# Mutating a minibinder against uroporphyrinogen III synthase

The target is uroporphyrinogen III synthase HEM4 from Terriglobia, an enzyme of tetrapyrrole biosynthesis, and the sequence used may be a single domain of it. Its site is a surface of helices and loops, rich in lysine and arginine, facing a 92-residue minibinder.

Target sequence: MSFADLRVLSLESRRAREMETLILREGGIPFVAPSVKERAVDDDSAAIHFVEQLEAGEFEMLICMTSVGLTLLRDTVTKQMPSERLSAALRRVTIVSRGPKPVGVLKALEVPIHLVIPEPNTWKEIVEAVASRHERRIAVQEYGRPNLEMNQALERLGCRVTPVALYRWELPDDVRPLREAAARLAAREFDVVLFTSSIQLDHLLQIARTLGLEQEVCRAMRHDVVVASIGAVMTSALIAHGRPPDVIPKHPKMWSLVKAASDEAAAVLAAKRANERRP

Starting binder: RRRRRRRFLRRLERKKDNGEIPEEIFNLAVDELEEQEDEIDDFEEFSDLSDEEYRKQLKEMEKSLYEFFNEFDEYLGDDGGDYDDDFDDDFD

The two are predicted to dock like this:
Amino acid sequence: MSFADLRVLSLESRRAREMETLILREGGIPFVAPSVKERAVDDDSAAIHFVEQLEAGEFEMLICMTSVGLTLLRDTVTKQMPSERLSAALRRVTIVSRGPKPVGVLKALEVPIHLVIPEPNTWKEIVEAVASRHERRIAVQEYGRPNLEMNQALERLGCRVTPVALYRWELPDDVRPLREAAARLAAREFDVVLFTSSIQLDHLLQIARTLGLEQEVCRAMRHDVVVASIGAVMTSALIAHGRPPDVIPKHPKMWSLVKAASDEAAAVLAAKRANERRP
Amino acid sequence: RRRRRRRFLRRLERKKDNGEIPEEIFNLAVDELEEQEDEIDDFEEFSDLSDEEYRKQLKEMEKSLYEFFNEFDEYLGDDGGDYDDDFDDDFD
């Protein structure tokens, strides 16, 4: 199947050009609005303090959520201390990697990994793994925001959870494309929206709110626009916002997402418009 | 698997050189392949897991790489006579 000139919105940031190319290849009219930038936290003292906490035995376990955060930890602390000090501190605790990506940074630091969380690598699998263990004083190297559901679940197990926030997800420096995306979505000028990460939804709705368009964007996505989700984490975020996706690819890859959307969009649009109920 | 990797890359490179796929799509596939292979290599050299946990996780990572080959070939419309997926699954 083809998009057949359907208008396709993507909020992809890091691979915006590749996303545009994928949409064009499937016969769609792309609009790619970068929606996120990663910013290192501007407080070197927090990273140094974390190393001191590790050395003091304040933690039994470190959960590593991302390679980006570990790289920032290393780069920040090694400006003021030998990397061997960081590595020695990390060796004092049980190291849990959310998936294979943090492993490379830990290998470079010569820090053994005690557990790698199995697929689908969500917070639920992390909680299950911790439940079978005895460690209760846990540091979490966070991705660009806290995972409050995970933290609460760990606390219900009797864990004391301490966040280690080394970077944040922020709006991009140039929000004009994202503002245009929100306005055009509210005006029903898109047929399909592709989500590749949960922060894209949050930032889209944040911008829509500043424009007074949040309700219209939500209505468009509920009734008039095909919503495609790249995978399980994104799907969970959409469901939590009351907007379950219409399309999910077999594999959580950009090309699979675009292909699944192009194959299903016409049928999904027809079904949504035929089943229209307006509150 | 190195032979599957080599065959996959040669096919992809030919398609790029012939103009059958844009360079952006070729680069996306190469980046994904290199990322998955780096993750496997890092895991193999540095895991402190039990032998059973190590082998299980390694098998999962290798299966994901194999699924990437098959999925990307299918995306490109390159499935058919050159693909023997059932035989490779016997190695899991």

The binder's second helix runs from target Thr21 and Arg15 past Lys253 to Lys101 and Lys107, while its third lies against target Trp255. All structures and binding effects described here are computed, not measured. Each binder mutant is compared with the parent sequence, the best design so far, and its mutations are kept only if it improves on that parent.

## Isoleucine 21 to leucine and phenylalanine 46 to leucine

Binder Ile21, in a loop, grazes target Arg25, and Phe46, in the second helix, packs against target Ile113. Predicted binding is stronger, and this mutant becomes the parent sequence. Both leucines touch the target only lightly, but binder Glu39 gains a salt bridge to target Lys101, and binder Tyr54 reaches target His114 and Val116. The benefit may therefore be indirect.

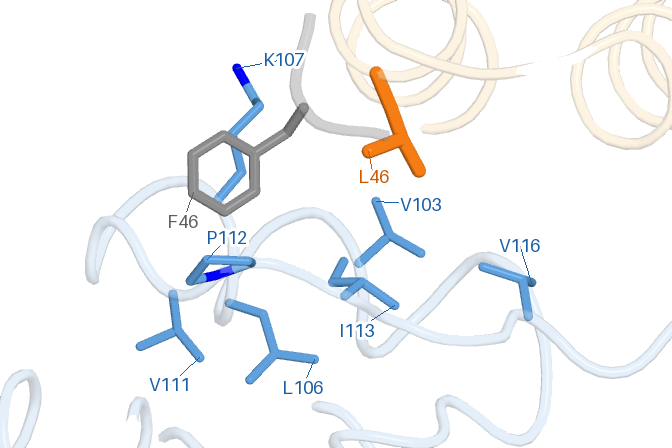
Phenylalanine 46 (old side chain, gray) to leucine (new, orange), with target residues including Val103 and Ile113 in blue. These views use one predicted model apiece and draw its polar contacts as dashes; some don't hold up in repeat predictions, and the text doesn't count them.

## Leucine 46 to isoleucine and phenylalanine 72 to tyrosine

In the binder, Leu46 brushes target Val103 and Ile113, while Phe72, in the third helix, rests on target Trp255. Predicted binding is essentially unchanged, so the parent stays. Ile46 packs on target Val103 and Tyr72 keeps the tryptophan contact, suggesting that both conservative mutations are tolerated.

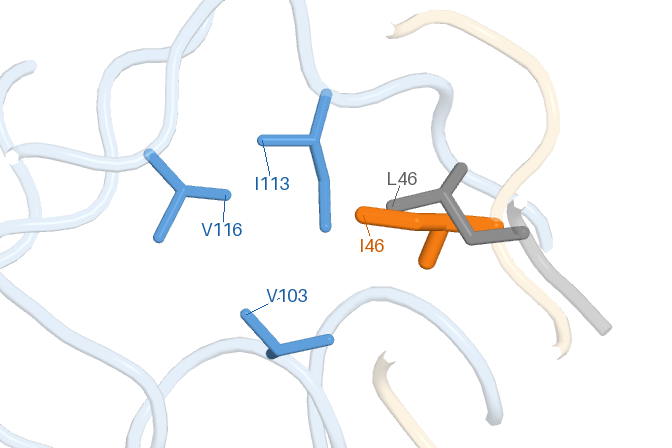
Leucine 46 to isoleucine, beside target Val103, Ile113 and Val116.

## Glutamate 35 to glutamine and tyrosine 75 to arginine

Binder Glu35 forms a salt bridge with target Lys101. Tyr75 lies against target Leu22 and Trp255 and hydrogen-bonds to target Arg25. The mutant is predicted to bind far more weakly, and no reliable arrangement of the complex emerges. Removing a negative charge and adding a positive one plausibly both suit this basic surface poorly.

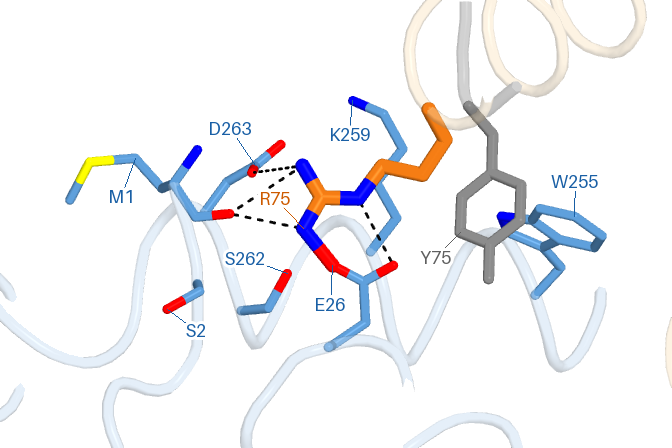
Tyrosine 75 to arginine, with target Glu26, Trp255 and Lys259.

## Leucine 28 to serine and glutamate 45 to aspartate

Binder Leu28 sits against target Arg15 and Trp255, and Glu45 pairs with target Lys107. Predicted binding weakens sharply. Asp45 preserves the salt bridge, whereas Ser28 hydrogen-bonds to target Arg15 and Glu18 but leaves the tryptophan. Binder Asp31 also loses its bridge to target Arg15. Lost hydrophobic packing at position 28 seems the likelier cause.

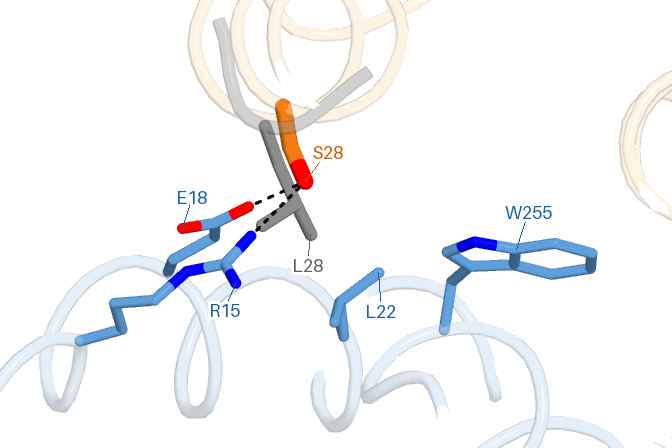
Leucine 28 to serine, among target Arg15, Glu18, Leu22 and Trp255.

## Isoleucine 25 to leucine and aspartate 42 to leucine

The binder's Ile25 packs against target Thr21 and Leu22, and its Asp42 makes a salt bridge with target Lys107. Predicted binding is weaker. Leu25 extends to target Glu18 and Trp255, and Leu42 meets target Pro100 and Val103. This packing apparently cannot repay the salt bridges lost at binder positions 32, 39 and 42.

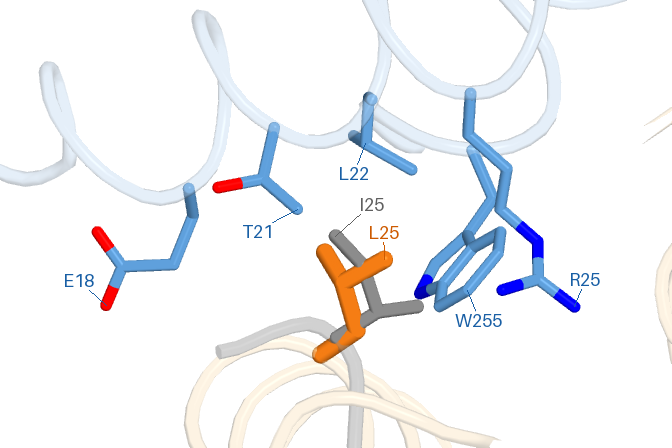
Isoleucine 25 to leucine, near target Glu18, Thr21, Leu22 and Trp255.

## Glutamine 57 to histidine and glutamate 71 to leucine

Binder Gln57 hydrogen-bonds to the backbone of target Val116, while Glu71 touches target His251 and hydrogen-bonds to Ser256. The result is much weaker predicted binding. His57 only skims target Glu119, and Leu71 lies against target Trp255 and Lys259, with its backbone bonded to target Arg25. Both original hydrogen bonds are gone, and either loss could be responsible.

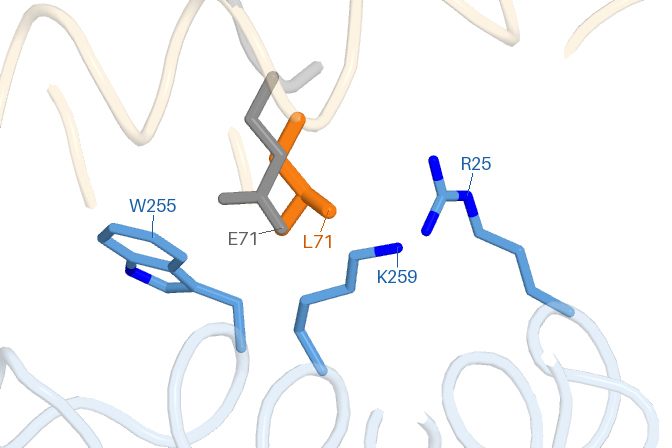
Glutamate 71 to leucine, with the old binder laid onto the new pose beside target Arg25, Trp255 and Lys259.

## Leucine 28 to proline and glutamate 39 to asparagine

Binder Leu28 contacts target Arg15 and Trp255, and Glu39 rests on target Pro100 while pairing with Lys101. Predicted binding is far weaker, and the binder cannot be placed with confidence. Proline lacks the amide hydrogen needed within a helix and probably distorts this one, though the lost charge may contribute.

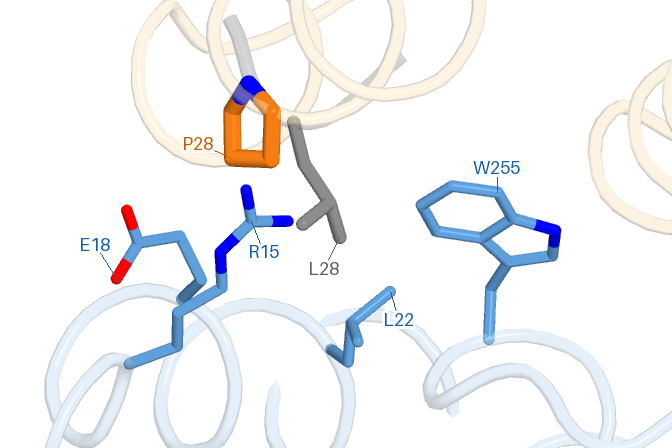
Leucine 28 to proline, with target Arg15, Glu18, Leu22 and Trp255.

## Glutamate 39 to histidine and tyrosine 75 to phenylalanine

These mutations replace the binder glutamate that bridges to target Lys101 and the tyrosine that contacts target Leu22, Arg25 and Trp255. Predicted binding holds about level, and the parent is retained. His39 packs on target Pro100 and Lys101, while Phe75 spreads across target Leu22, Arg25, Glu26, Trp255 and Lys259. The salt bridge and the hydroxyl appear dispensable, at least in this combination.

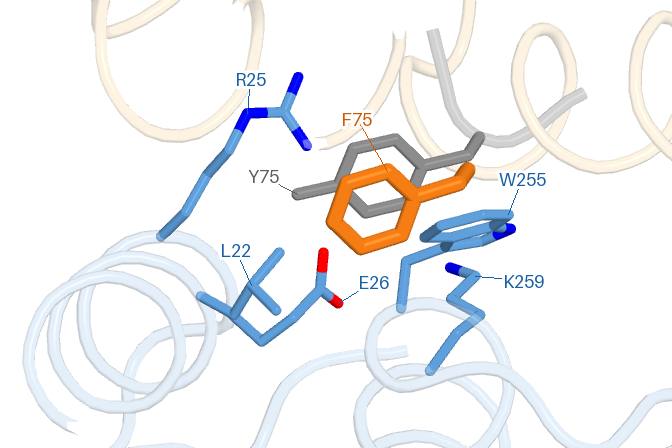
Tyrosine 75 to phenylalanine, among target Leu22, Arg25, Trp255 and Lys259.

## Glutamate 20 to histidine and isoleucine 25 to tyrosine

The backbone of binder Glu20 hydrogen-bonds to target Arg25, and binder Ile25 sits on target Thr21 and Leu22. A far weaker interaction is predicted, with no dependable binding geometry. Tyrosine may be too bulky here, although removing an acid near the arginine could also matter.

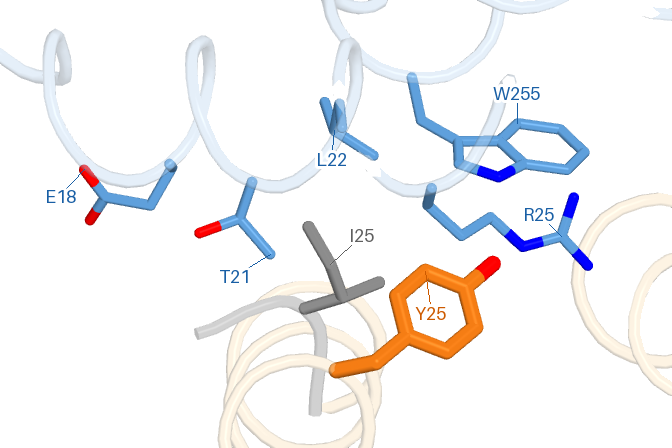
Isoleucine 25 to tyrosine, beside target Thr21, Leu22 and Arg25.

## Leucine 28 to phenylalanine and glutamate 35 to tyrosine

In the parent, Leu28 lies against target Arg15 and Trp255, and Glu35 pairs with target Lys101. Predicted binding falls steeply, leaving the binder's placement uncertain. Serine, proline and phenylalanine at position 28 have all accompanied large losses, suggesting a close fit for leucine, but each came with another mutation.

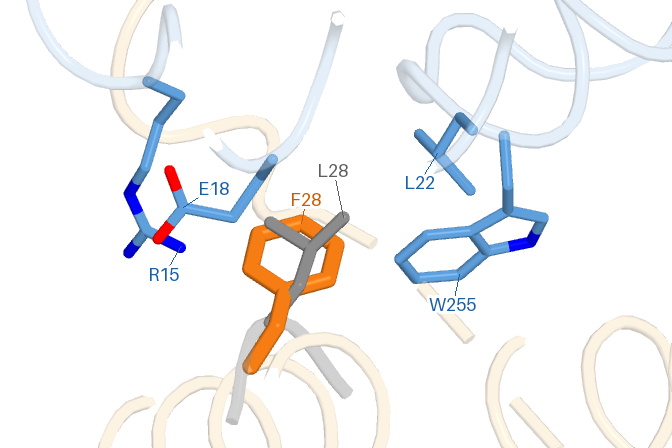
Leucine 28 to phenylalanine, near target Arg15, Leu22 and Trp255.

## Glutamate 67 to threonine and tyrosine 75 to glutamine

Binder Glu67 makes glancing contact with target His251, while Tyr75 touches target Leu22, Arg25 and Trp255. For this mutant, predicted binding is much weaker. Thr67 remains peripheral. Gln75 bonds to the backbone of target Trp255 and packs on it and Lys259, but leaves Leu22 and Arg25. Together with the arginine and phenylalanine mutants, this suggests that position 75 needs an aromatic ring.

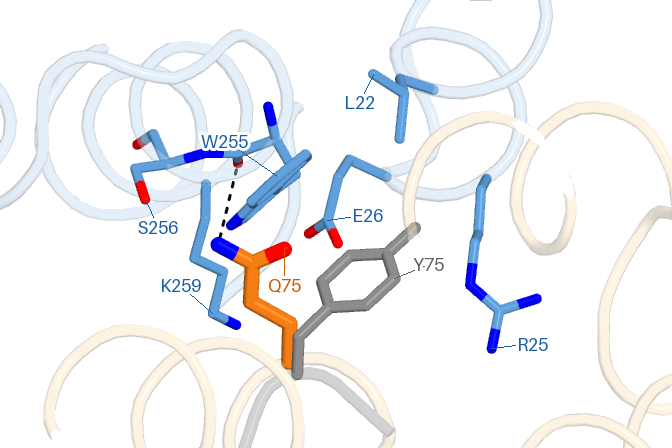
Tyrosine 75 to glutamine, with target Leu22, Arg25, Trp255 and Lys259.

## Arginine 5 to leucine and aspartate 42 to leucine

Binder Arg5, in the first helix, has no lasting target contact, whereas Asp42 pairs with target Lys107. The pair of mutations weakens predicted binding. Leu5 stays clear of the target, and Leu42 packs on target Val103, Ile113 and Val116, while binder Glu32 and Glu35 lose their salt bridges. Both mutants carrying Leu42 fare worse, which points to a preference for the acid.

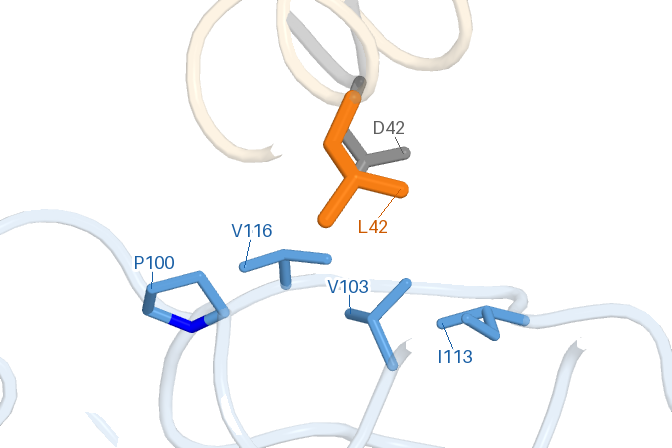
Aspartate 42 to leucine, with the old binder laid onto the new pose near target Val103, Ile113 and Val116.

## Serine 47 to threonine and glutamate 71 to asparagine

Binder Ser47, in a loop, makes no consistent target contact, and Glu71 meets target His251 and Ser256. Predicted binding is stronger, and both mutations pass into the parent sequence. Thr47 stays off the interface, while Asn71 keeps the glutamate's contacts and adds a hydrogen bond to target Trp255. Given the leucine mutant, position 71 probably needs side-chain hydrogen bonding more than charge.

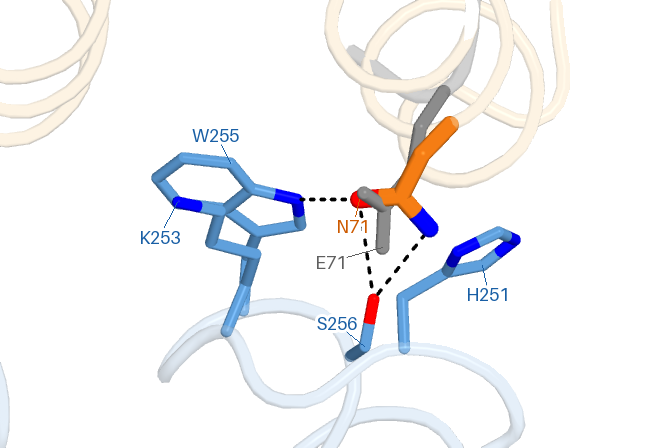
Glutamate 71 to asparagine, among target His251, Lys253, Trp255 and Ser256.

## Proline 22 to glutamate and leucine 46 to alanine

In the current parent, the loop residue Pro22 packs on target Thr21 and Arg25, and Leu46 on target Val103, Lys107 and Ile113. This mutant shows stronger predicted binding and becomes the parent. Glu22 retains the packing and adds a salt bridge to target Arg25, while Ala46 touches only target Lys107. The new charge pair is a plausible cause, although neither mutation is tested alone.

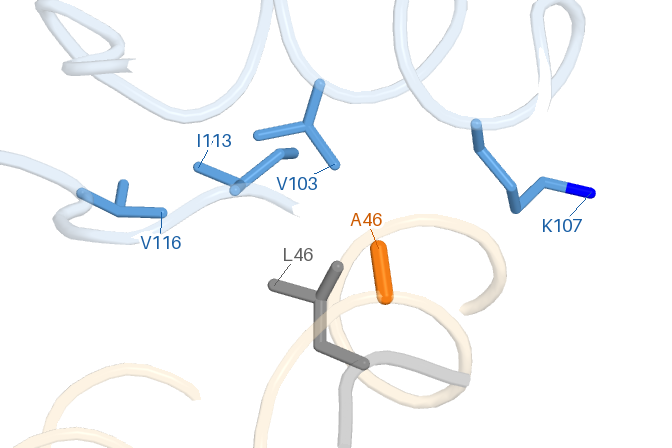
Leucine 46 to alanine, beside target Val103, Lys107 and Ile113.

## Aspartate 31 to glutamate and phenylalanine 68 to leucine

Binder Asp31 packs against and pairs with target Arg15, and Phe68 rests on target Trp255. Predicted binding becomes weaker. Glu31 keeps the salt bridge without the packing, and Leu68 still touches the tryptophan. The contacts explain little, though a leucine may cover the indole less well than a ring does.

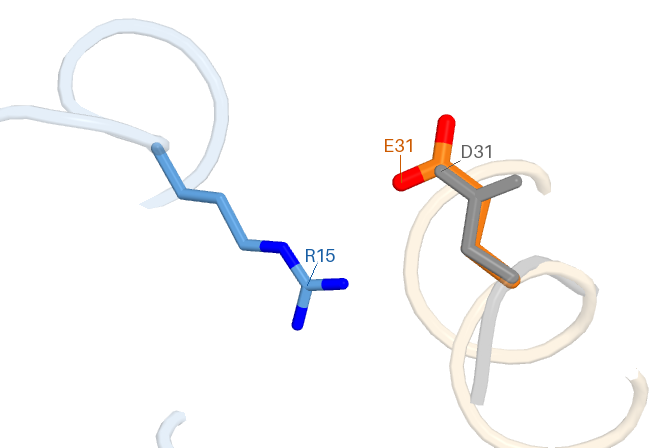
Aspartate 31 to glutamate, next to target Arg15.

## Aspartate 48 to glycine and phenylalanine 72 to valine

Asp48, in a binder loop, has no stable contact with the target, while Phe72 lies on target Trp255. Weaker binding is predicted. Gly48 remains uninvolved and Val72 still reaches the tryptophan, but binder Glu32 loses both target Trp255 and its bridge to Lys253. Since tyrosine is tolerated at position 72, an aromatic ring may help organize this region, though glycine could also loosen the loop.

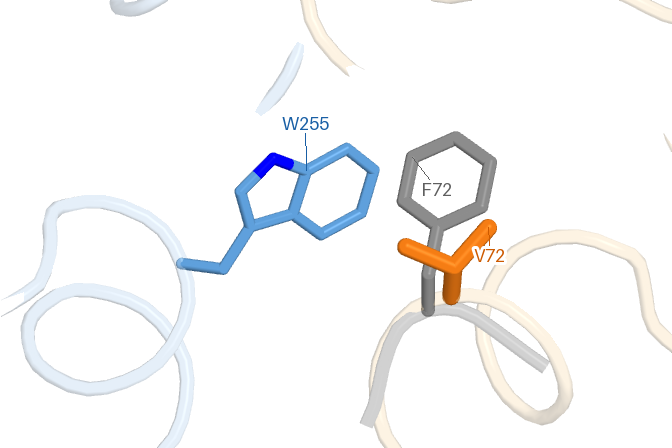
Phenylalanine 72 to valine, with the old binder laid onto the new pose beside target Trp255.

## Aspartate 48 to glycine and serine 64 to aspartate

Neither Asp48 nor Ser64, in the binder's third helix, touches the target consistently. Predicted binding is far weaker. Gly48 makes no steady contact, but Asp64 pairs with target Lys250, hydrogen-bonds to His251 and packs on Trp255. The binder shifts, and its Ile25 and Leu28 lose target Arg25 and Met254, respectively. The new contacts may come at the expense of the established fit.

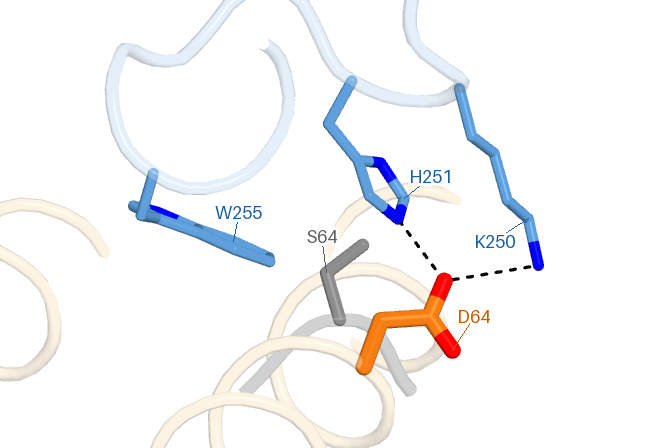
Serine 64 to aspartate, with the old binder laid onto the new pose near target Lys250, His251 and Trp255.

## The resulting design and the site's preferences

The best design carries isoleucine 21 to leucine, proline 22 to glutamate, phenylalanine 46 to alanine, serine 47 to threonine and glutamate 71 to asparagine. Its predicted binding is far stronger than that of the starting binder, and its interface is modelled with confidence.

Final binder: RRRRRRRFLRRLERKKDNGELEEEIFNLAVDELEEQEDEIDDFEEATDLSDEEYRKQLKEMEKSLYEFFNNFDEYLGDDGGDYDDDFDDDFD

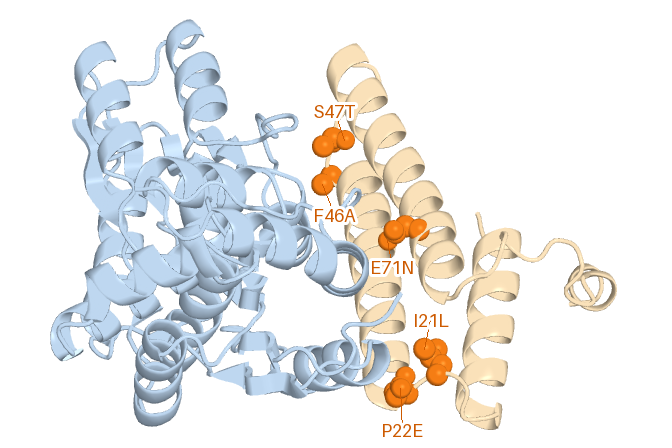
The whole final complex, with the target pale blue, the binder pale orange and side chains that differ from the start as orange spheres.

Because mutations come in pairs, preferences at single positions remain inferences. The predictions favor a hydrophobic cluster around target Trp255, with binder Leu28 and aromatic rings at positions 68, 72 and 75, and with binder Ile25 nearby on target Thr21 and Leu22. They also favor acids facing the target's basic residues: binder Glu22 with Arg25, Asp31 with Arg15, Glu32 with Lys253, Glu35 with Lys101, and Asp42 and Glu45 with Lys107. Binder Asn71 supplies hydrogen bonds to target Trp255 and Ser256, and binder Tyr54 and Gln57 bond to the target backbone at Val116. Position 46 can be small, and position 39 appears to accept histidine.

The predictions disfavor proline within the second helix, large rings at binder positions 25 and 28, serine at 28, leucine at 42 or 71, nonaromatic residues at 75, and an acid at 64 whose new contacts accompany a displaced binder.